Shaping a minibinder against RimM

Our target was RimM, a ribosome maturation factor from Gammaproteobacteria. The site was a patch of strands and loops, mixing hydrophobic side chains with polar and acidic ones.

The target sequence: MNKDQQPVVLGKIGASHGVNGWMKITTYTDSVTGIFDYSPWLLNERGQWREVKVLRWRQQGKGVIASLESVDSREQAQILTNCEIGVLQESMQNLPEGDFYWRDLIGCEVTNTNGYNMGKVDQILETGSNDVLMVKANVKDAFGKRERMIPLVMEQFIKNVDLLEKQILVDWDPDF

The starting binder, 67 residues long: QSFLDRMYKMLKRILYMVLKMLQEVKEAREEGGGEGAEEIEEILEILKEMYQMIIEMMDMVRRMRSQ

A model of the two together, with the target as the first chain:
């Protein structure tokens, strides 16, 4: 297997949850649940990647739990603890429009619908629902802002995201 | 129309305060080493509910303005 065909690691199997084979999932995706938008999952067992099927998942408090096909007991789940979860590179290229890794948004220029440059995304504030763009304003911002916090709510506030050009179009008042 | 404009501006101000509170409470959770963790989580949950409600109210007012 050459280096370019290695799965992209998006998370790992955590501790078993309950007695029926459910497992806590540690995710590296932007949202806690984003890893479930990818199919198929691959598990790294002792250096060997194998395909697995997610049967069900749900958010449990701050975390997420999942059940996998053929993992039906606590003992079976415990064998998988700390196995990495990966996806094929081409699965990354098939993300639905509007699904973003928050790291990919950092550095994007933010422009409002009137053409005003609001600044650049510096950070993402995770809220557990819609995340927030933390936009660092330009040094000589015409409205005197040092930063802007813009909710990542598609259609309402976020009108377009262009990851190739690193541009985000927002419906947001620059004086805010 | 003027009433709706004032309402929308008020909702924006409230949204900003809730977002700043979310940022500050999350930072306190990370720095606090677990002290008061249950209370902090309750505050975060309340703030998240407020955040969602404000977004929905802003959308409603926007729709009312556009007929």
């Amino acid at each position: 297997m050459n280096k370019d065909q290695q799965p992209v690691v998006l998370g790992k199997i955590g501790a078993s949850h309950g007695v029926n084979g459910w497992m806590k999932i540690t995710t590296y995706t932007d949202s806690v649940t984003g890893i479930f938008d990818y199919s198929p999952w691959l598990l790294n067992e002792r250096g060997q990647w194998r395909e697995v099927k997610v049967l069900r998942w749900r958010q449990q408090g701050k975390g997420v739990i999942a059940s996998l096909e053929s993992v039906d007991s606590r003992e079976q789940a415990q064998i998988l603890t700390n196995c990495e979860i990966g996806v094929l590179q081409e699965s990354m290229q098939n993300l639905p429009e509007g699904d973003f890794y928050w790291r990919d948004l950092i550095g994007c220029e933010v422009t409002n619908t009137n053409g005003y440059n609001m600044g650049k995304v510096d950070q993402i504030l995770e809220t557990g629902s819609n995340d927030v763009l933390m936009v660092k304003a330009n040094v000589k911002d015409a409205f005197g802002k040092r930063e802007r916090m813009i909710p990542l709510v598609m259609e309402q506030f976020i009108k377009n995201v262009d990851l190739l050009e690193k541009q985000i179009l927002v419906d947001w008042d620059p004086d805010f | 129309q003027s009433f709706l404009d004032r309402m929308y501006k008020m909702l924006k101000r409230i949204l900003y305060m809730v977002l700043k509170m979310l940022q500050e409470v999350k930072e306190a959770r990370e720095e606090g080493g677990g002290e008061g963790a249950e209370e902090i989580e309750e505050i975060l949950e309340i703030l998240k509910e407020m955040y969602q409600m404000i977004i929905e109210m802003m959308d409603m007012v926007r729709r009312m303005r556009s007929q």

Two binder helices met this site. A structure prediction model supplied every structure and outcome here, and no binding was measured. Each mutant was built on, and compared with, the best design so far, which I'll call the baseline.

Mutant 1. We began with I55P in helix 2, where isoleucine touched RimM's V153 and F157 and made a backbone hydrogen bond to Q156. The modelled interface held steady, so the baseline stayed. In a shifted pose, proline kept the F157 contact and that bond; perhaps its small nonpolar ring was an adequate substitute.

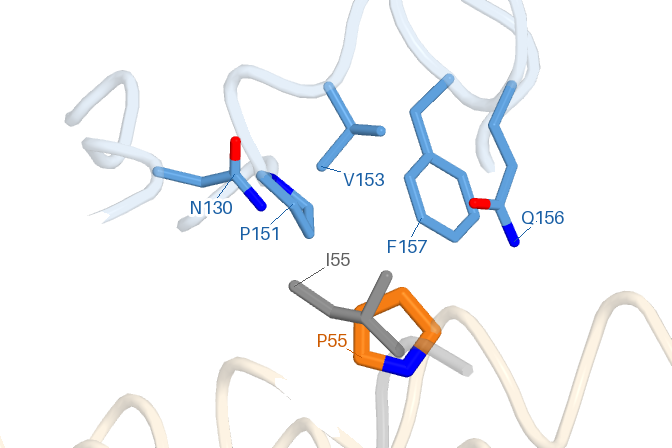
I55P, with the old side chain gray, the new one orange, and RimM's V153, Q156 and F157 blue. The close-ups each come from a single predicted structure, whose polar contacts are dashed; the discussion ignores those that don't recur across predictions.

Mutant 2. In helix 1, R13S replaced an arginine that only grazed RimM's F176. The modelled interface was essentially unchanged, and the swap was dropped. Serine grazed the same ring, suggesting that the long side chain had contributed little.

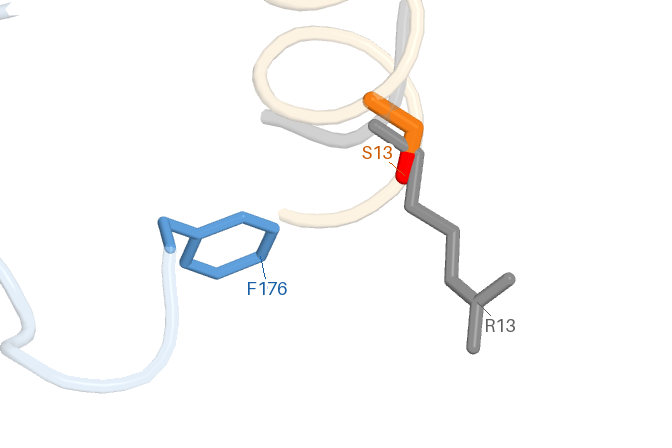
R13S beside RimM's F176.

Mutant 3. Y51I removed a tyrosine that lay against RimM's T127, N130 and P151 and hydrogen-bonded to the backbone of N130 and D131. The modelled interface deteriorated, and tyrosine stayed. The binder could not be placed reliably; a short, branched side chain probably could not fill the ring's space.

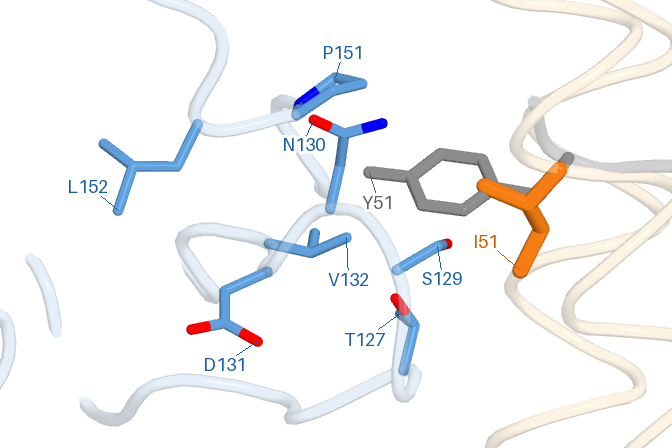
Y51I among RimM's T127, N130, D131 and P151.

Mutant 4. Next came L22I+Q23R in helix 1. The leucine had brushed RimM's T127, while the glutamine rested on L125. The modelled interface improved, making this the baseline. The pose shifted, and although I22 still only brushed T127, R23 reached RimM's L125 and M134 and took over the salt bridge to E147 from the binder's K20. Arginine's length and charge plausibly suited that hydrophobic patch with its acidic neighbour, though neither swap was tried alone.

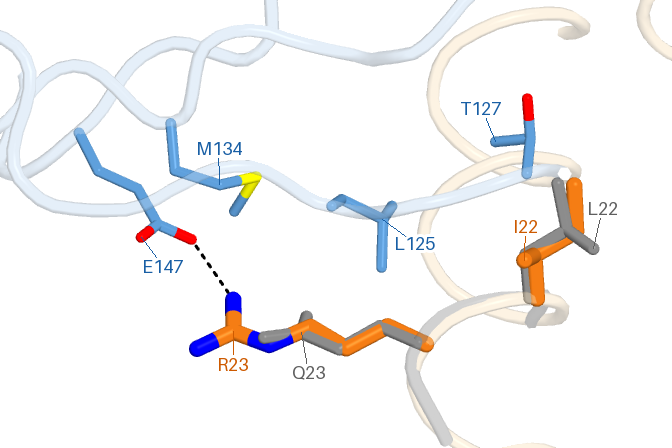
L22I+Q23R near RimM's L125, T127, M134 and E147, with the old binder laid onto the new pose.

Mutant 5. Y51F+D59Q took the hydroxyl off the tyrosine bonded to RimM's N130 backbone, and the charge off an aspartate touching RimM's Q156. The modelled interface deteriorated sharply, and both swaps were discarded. No trustworthy pose emerged, and either swap, or their combination, could have been responsible.

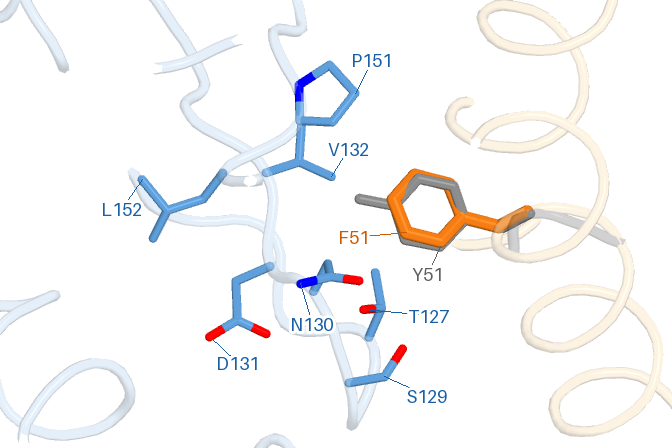
Y51F laid onto the earlier design's pose, near RimM's T127, N130 and P151.

Mutant 6. K9F+I55N changed a lysine that skimmed RimM's F176 and the isoleucine beside its V153 and Q156. A large deterioration of the modelled interface followed, leaving the baseline in place. The binder's placement was again uncertain. Polar asparagine may have been costly against a hydrophobic surface, but I can't separate that from K9F.

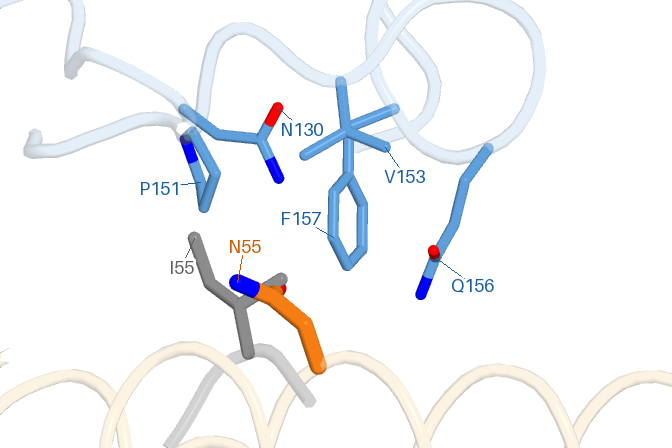
I55N near RimM's V153, Q156 and F157.

Mutant 7. E41L swapped a helix 2 glutamate that had no consistent contact with RimM. The modelled interface stayed level, and the swap was not kept. Leucine found no lasting partner either, so the position probably lay outside the interface.

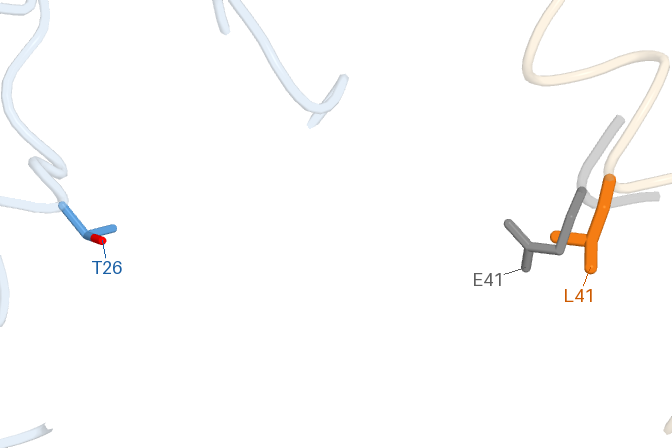
E41L shown with RimM's T26.

Mutant 8. Back in helix 1, Y16L replaced a tyrosine resting on RimM's M149. The modelled interface improved, and L16 joined the baseline. Leucine met RimM's W172 and F176 instead. It may have fitted more comfortably beside these aromatic residues than a bulky, rigid ring did.

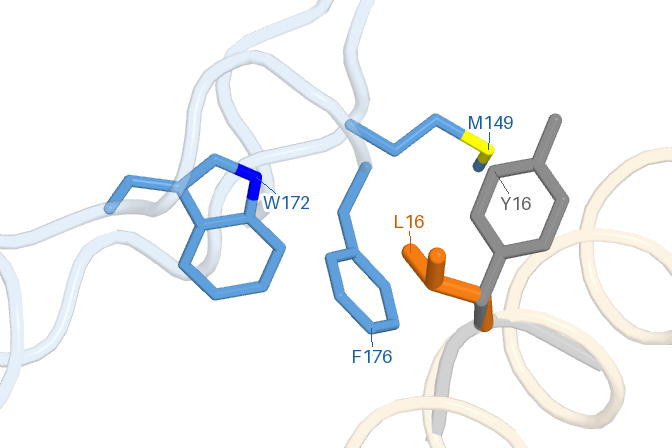
Y16L with RimM's M149, W172 and F176, the old binder laid onto the new pose.

Mutant 9. Q52N+S66A shortened a glutamine lightly touching RimM's S129 and N130, and changed a serine with no regular target contact. The modelled interface was much the same, so neither swap carried forward. N52 hydrogen-bonded to both loop residues, but such bonds may merely have replaced bonds to water.

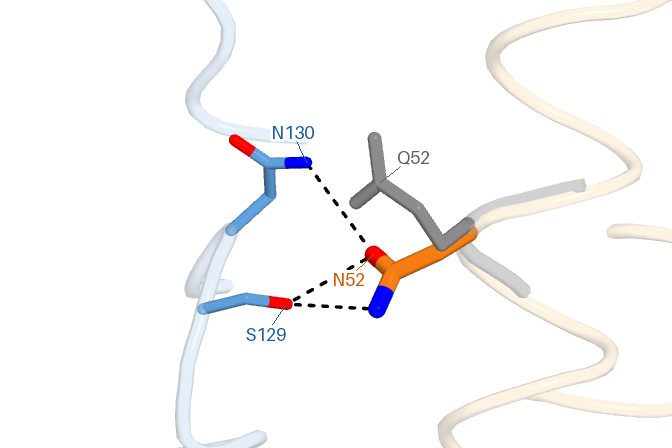
Q52N beside RimM's S129 and N130.

Mutant 10. R13D+K20G replaced an arginine now leaning on RimM's F176 and a lysine just reaching its M149. The modelled interface deteriorated, and the pair was dropped. The contacts were unchanged and don't explain why. Glycine may have loosened the helix, or the more negative charge may have suited this acidic site poorly.

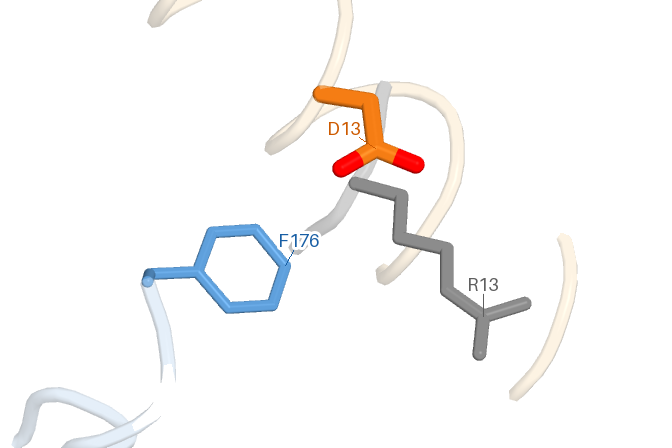
R13D beside RimM's F176.

Mutant 11. D59H changed only the aspartate that lay against RimM's Q156. The modelled interface deteriorated greatly, and aspartate stayed. Histidine scarcely reached Q156, while the binder's R62 bonded to RimM's Q156 backbone and D171 but approached the like-charged K159. Aspartate might have helped both by fitting against Q156 and by balancing R62's charge.

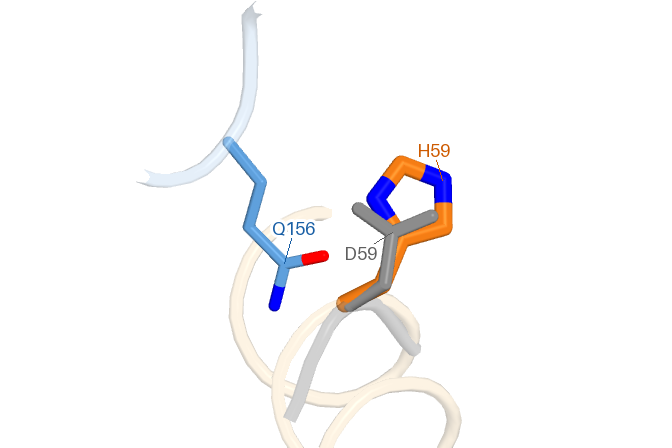
D59H beside RimM's Q156.

Mutant 12. K12M replaced a lysine that touched RimM's W172 and F176, and had formed a salt bridge with D173 in the starting design. The modelled interface improved greatly, giving us a new baseline. Methionine nestled against all three, and the binder's L15 also reached W172. A flexible, uncharged chain likely suited that aromatic patch because it could tuck in without burying a charge.

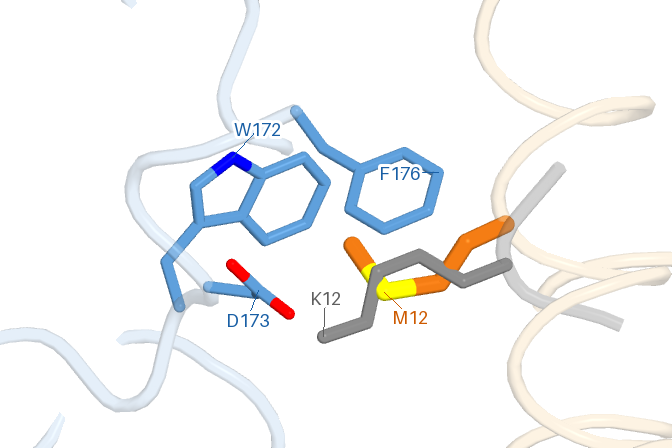
K12M with RimM's W172, D173 and F176.

Mutant 13. Q52N+M57A changed the glutamine, now hydrogen-bonded to RimM's S129, and a methionine without a stable target contact. The modelled interface hardly changed, and the baseline stood. Asparagine again bonded to S129 and N130, suggesting that an extra bond at this loop was worth little.

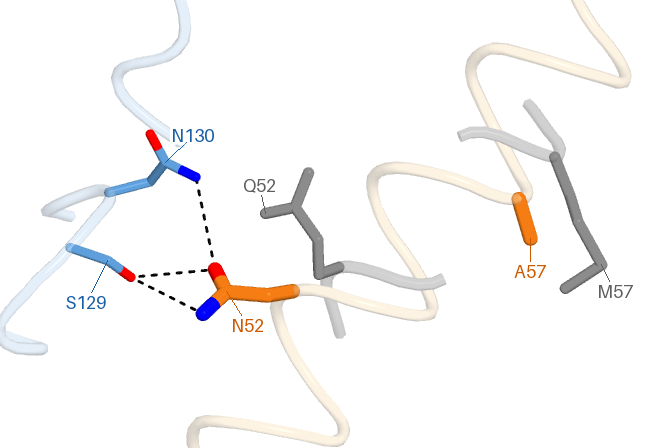
Q52N+M57A shown with RimM's S129 and N130.

Mutant 14. I55H replaced the isoleucine that sat against RimM's F157 and bonded through its backbone to Q156. The modelled interface deteriorated severely, so isoleucine remained. Histidine added a V153 contact and another hydrogen bond to Q156, but the pose moved and the binder's K48 lost RimM's T127. Remember that proline was tolerated here: a larger, more polar ring probably fitted badly despite its added contacts.

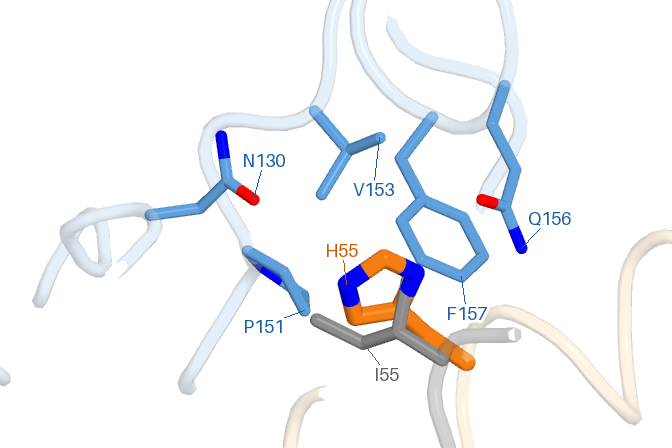
I55H among RimM's V153, Q156 and F157.

Mutant 15. L16R+Y51F changed the leucine on RimM's F176 and the tyrosine against its T127, N130 and P151. The modelled interface came out about even, and neither swap was kept. R16 sat near RimM's like-charged K145, while F51 lost the N130 backbone bond but kept the ring's contacts and added V132. Unless the swaps offset each other, neither the hydroxyl nor leucine itself was essential. That cast suspicion on D59Q in mutant 5, and suggested that mutant 8 owed something to simply removing tyrosine.

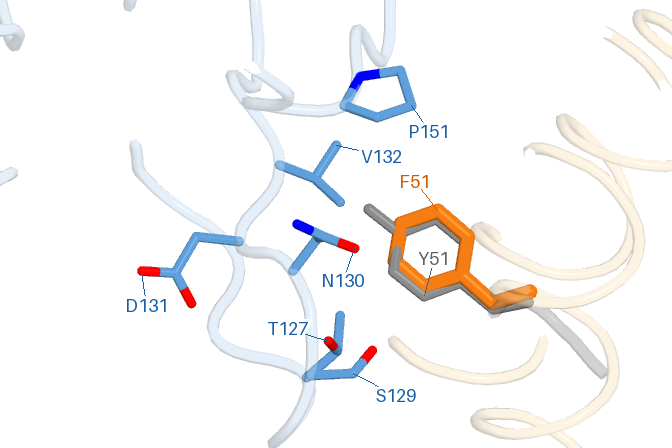
Y51F among RimM's T127, N130, V132 and P151.

The best design was therefore mutant 12, carrying K12M+Y16L+L22I+Q23R. Its interface was confidently predicted and, in the model, greatly improved over the start.

Its sequence: QSFLDRMYKMLMRILLMVLKMIREVKEAREEGGGEGAEEIEEILEILKEMYQMIIEMMDMVRRMRSQ

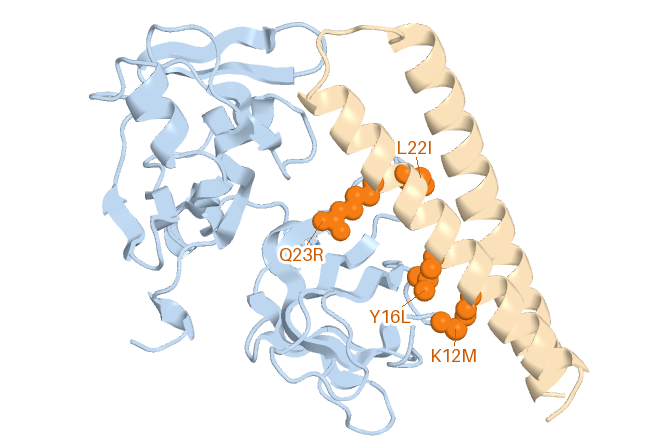
The final complex, with RimM pale blue, the binder pale orange and the side chains that differ from the start as orange spheres.

So what did RimM want from a binder? Along helix 1, the predictions favored hydrophobic side chains: above all methionine at 12, against RimM's W172 and F176, with L15 and L19 covering its P151, V132 and M149. They preferred leucine to tyrosine at 16. Together with I22, they also favored a long, positive arginine at 23, reaching across RimM's L125 and M134 to E147.

Along helix 2, the predictions favored an aromatic ring at 51, a compact nonpolar residue at 55 beside RimM's F157, and aspartate at 59 against its Q156. They argued against isoleucine at 51, histidine at 55 or 59, and, less directly, asparagine at 55, glutamine at 59 and the pair R13D+K20G. Extra hydrogen bonds did not by themselves improve the modelled interface; its clearest gain came from matching a hydrophobic side chain to an aromatic patch.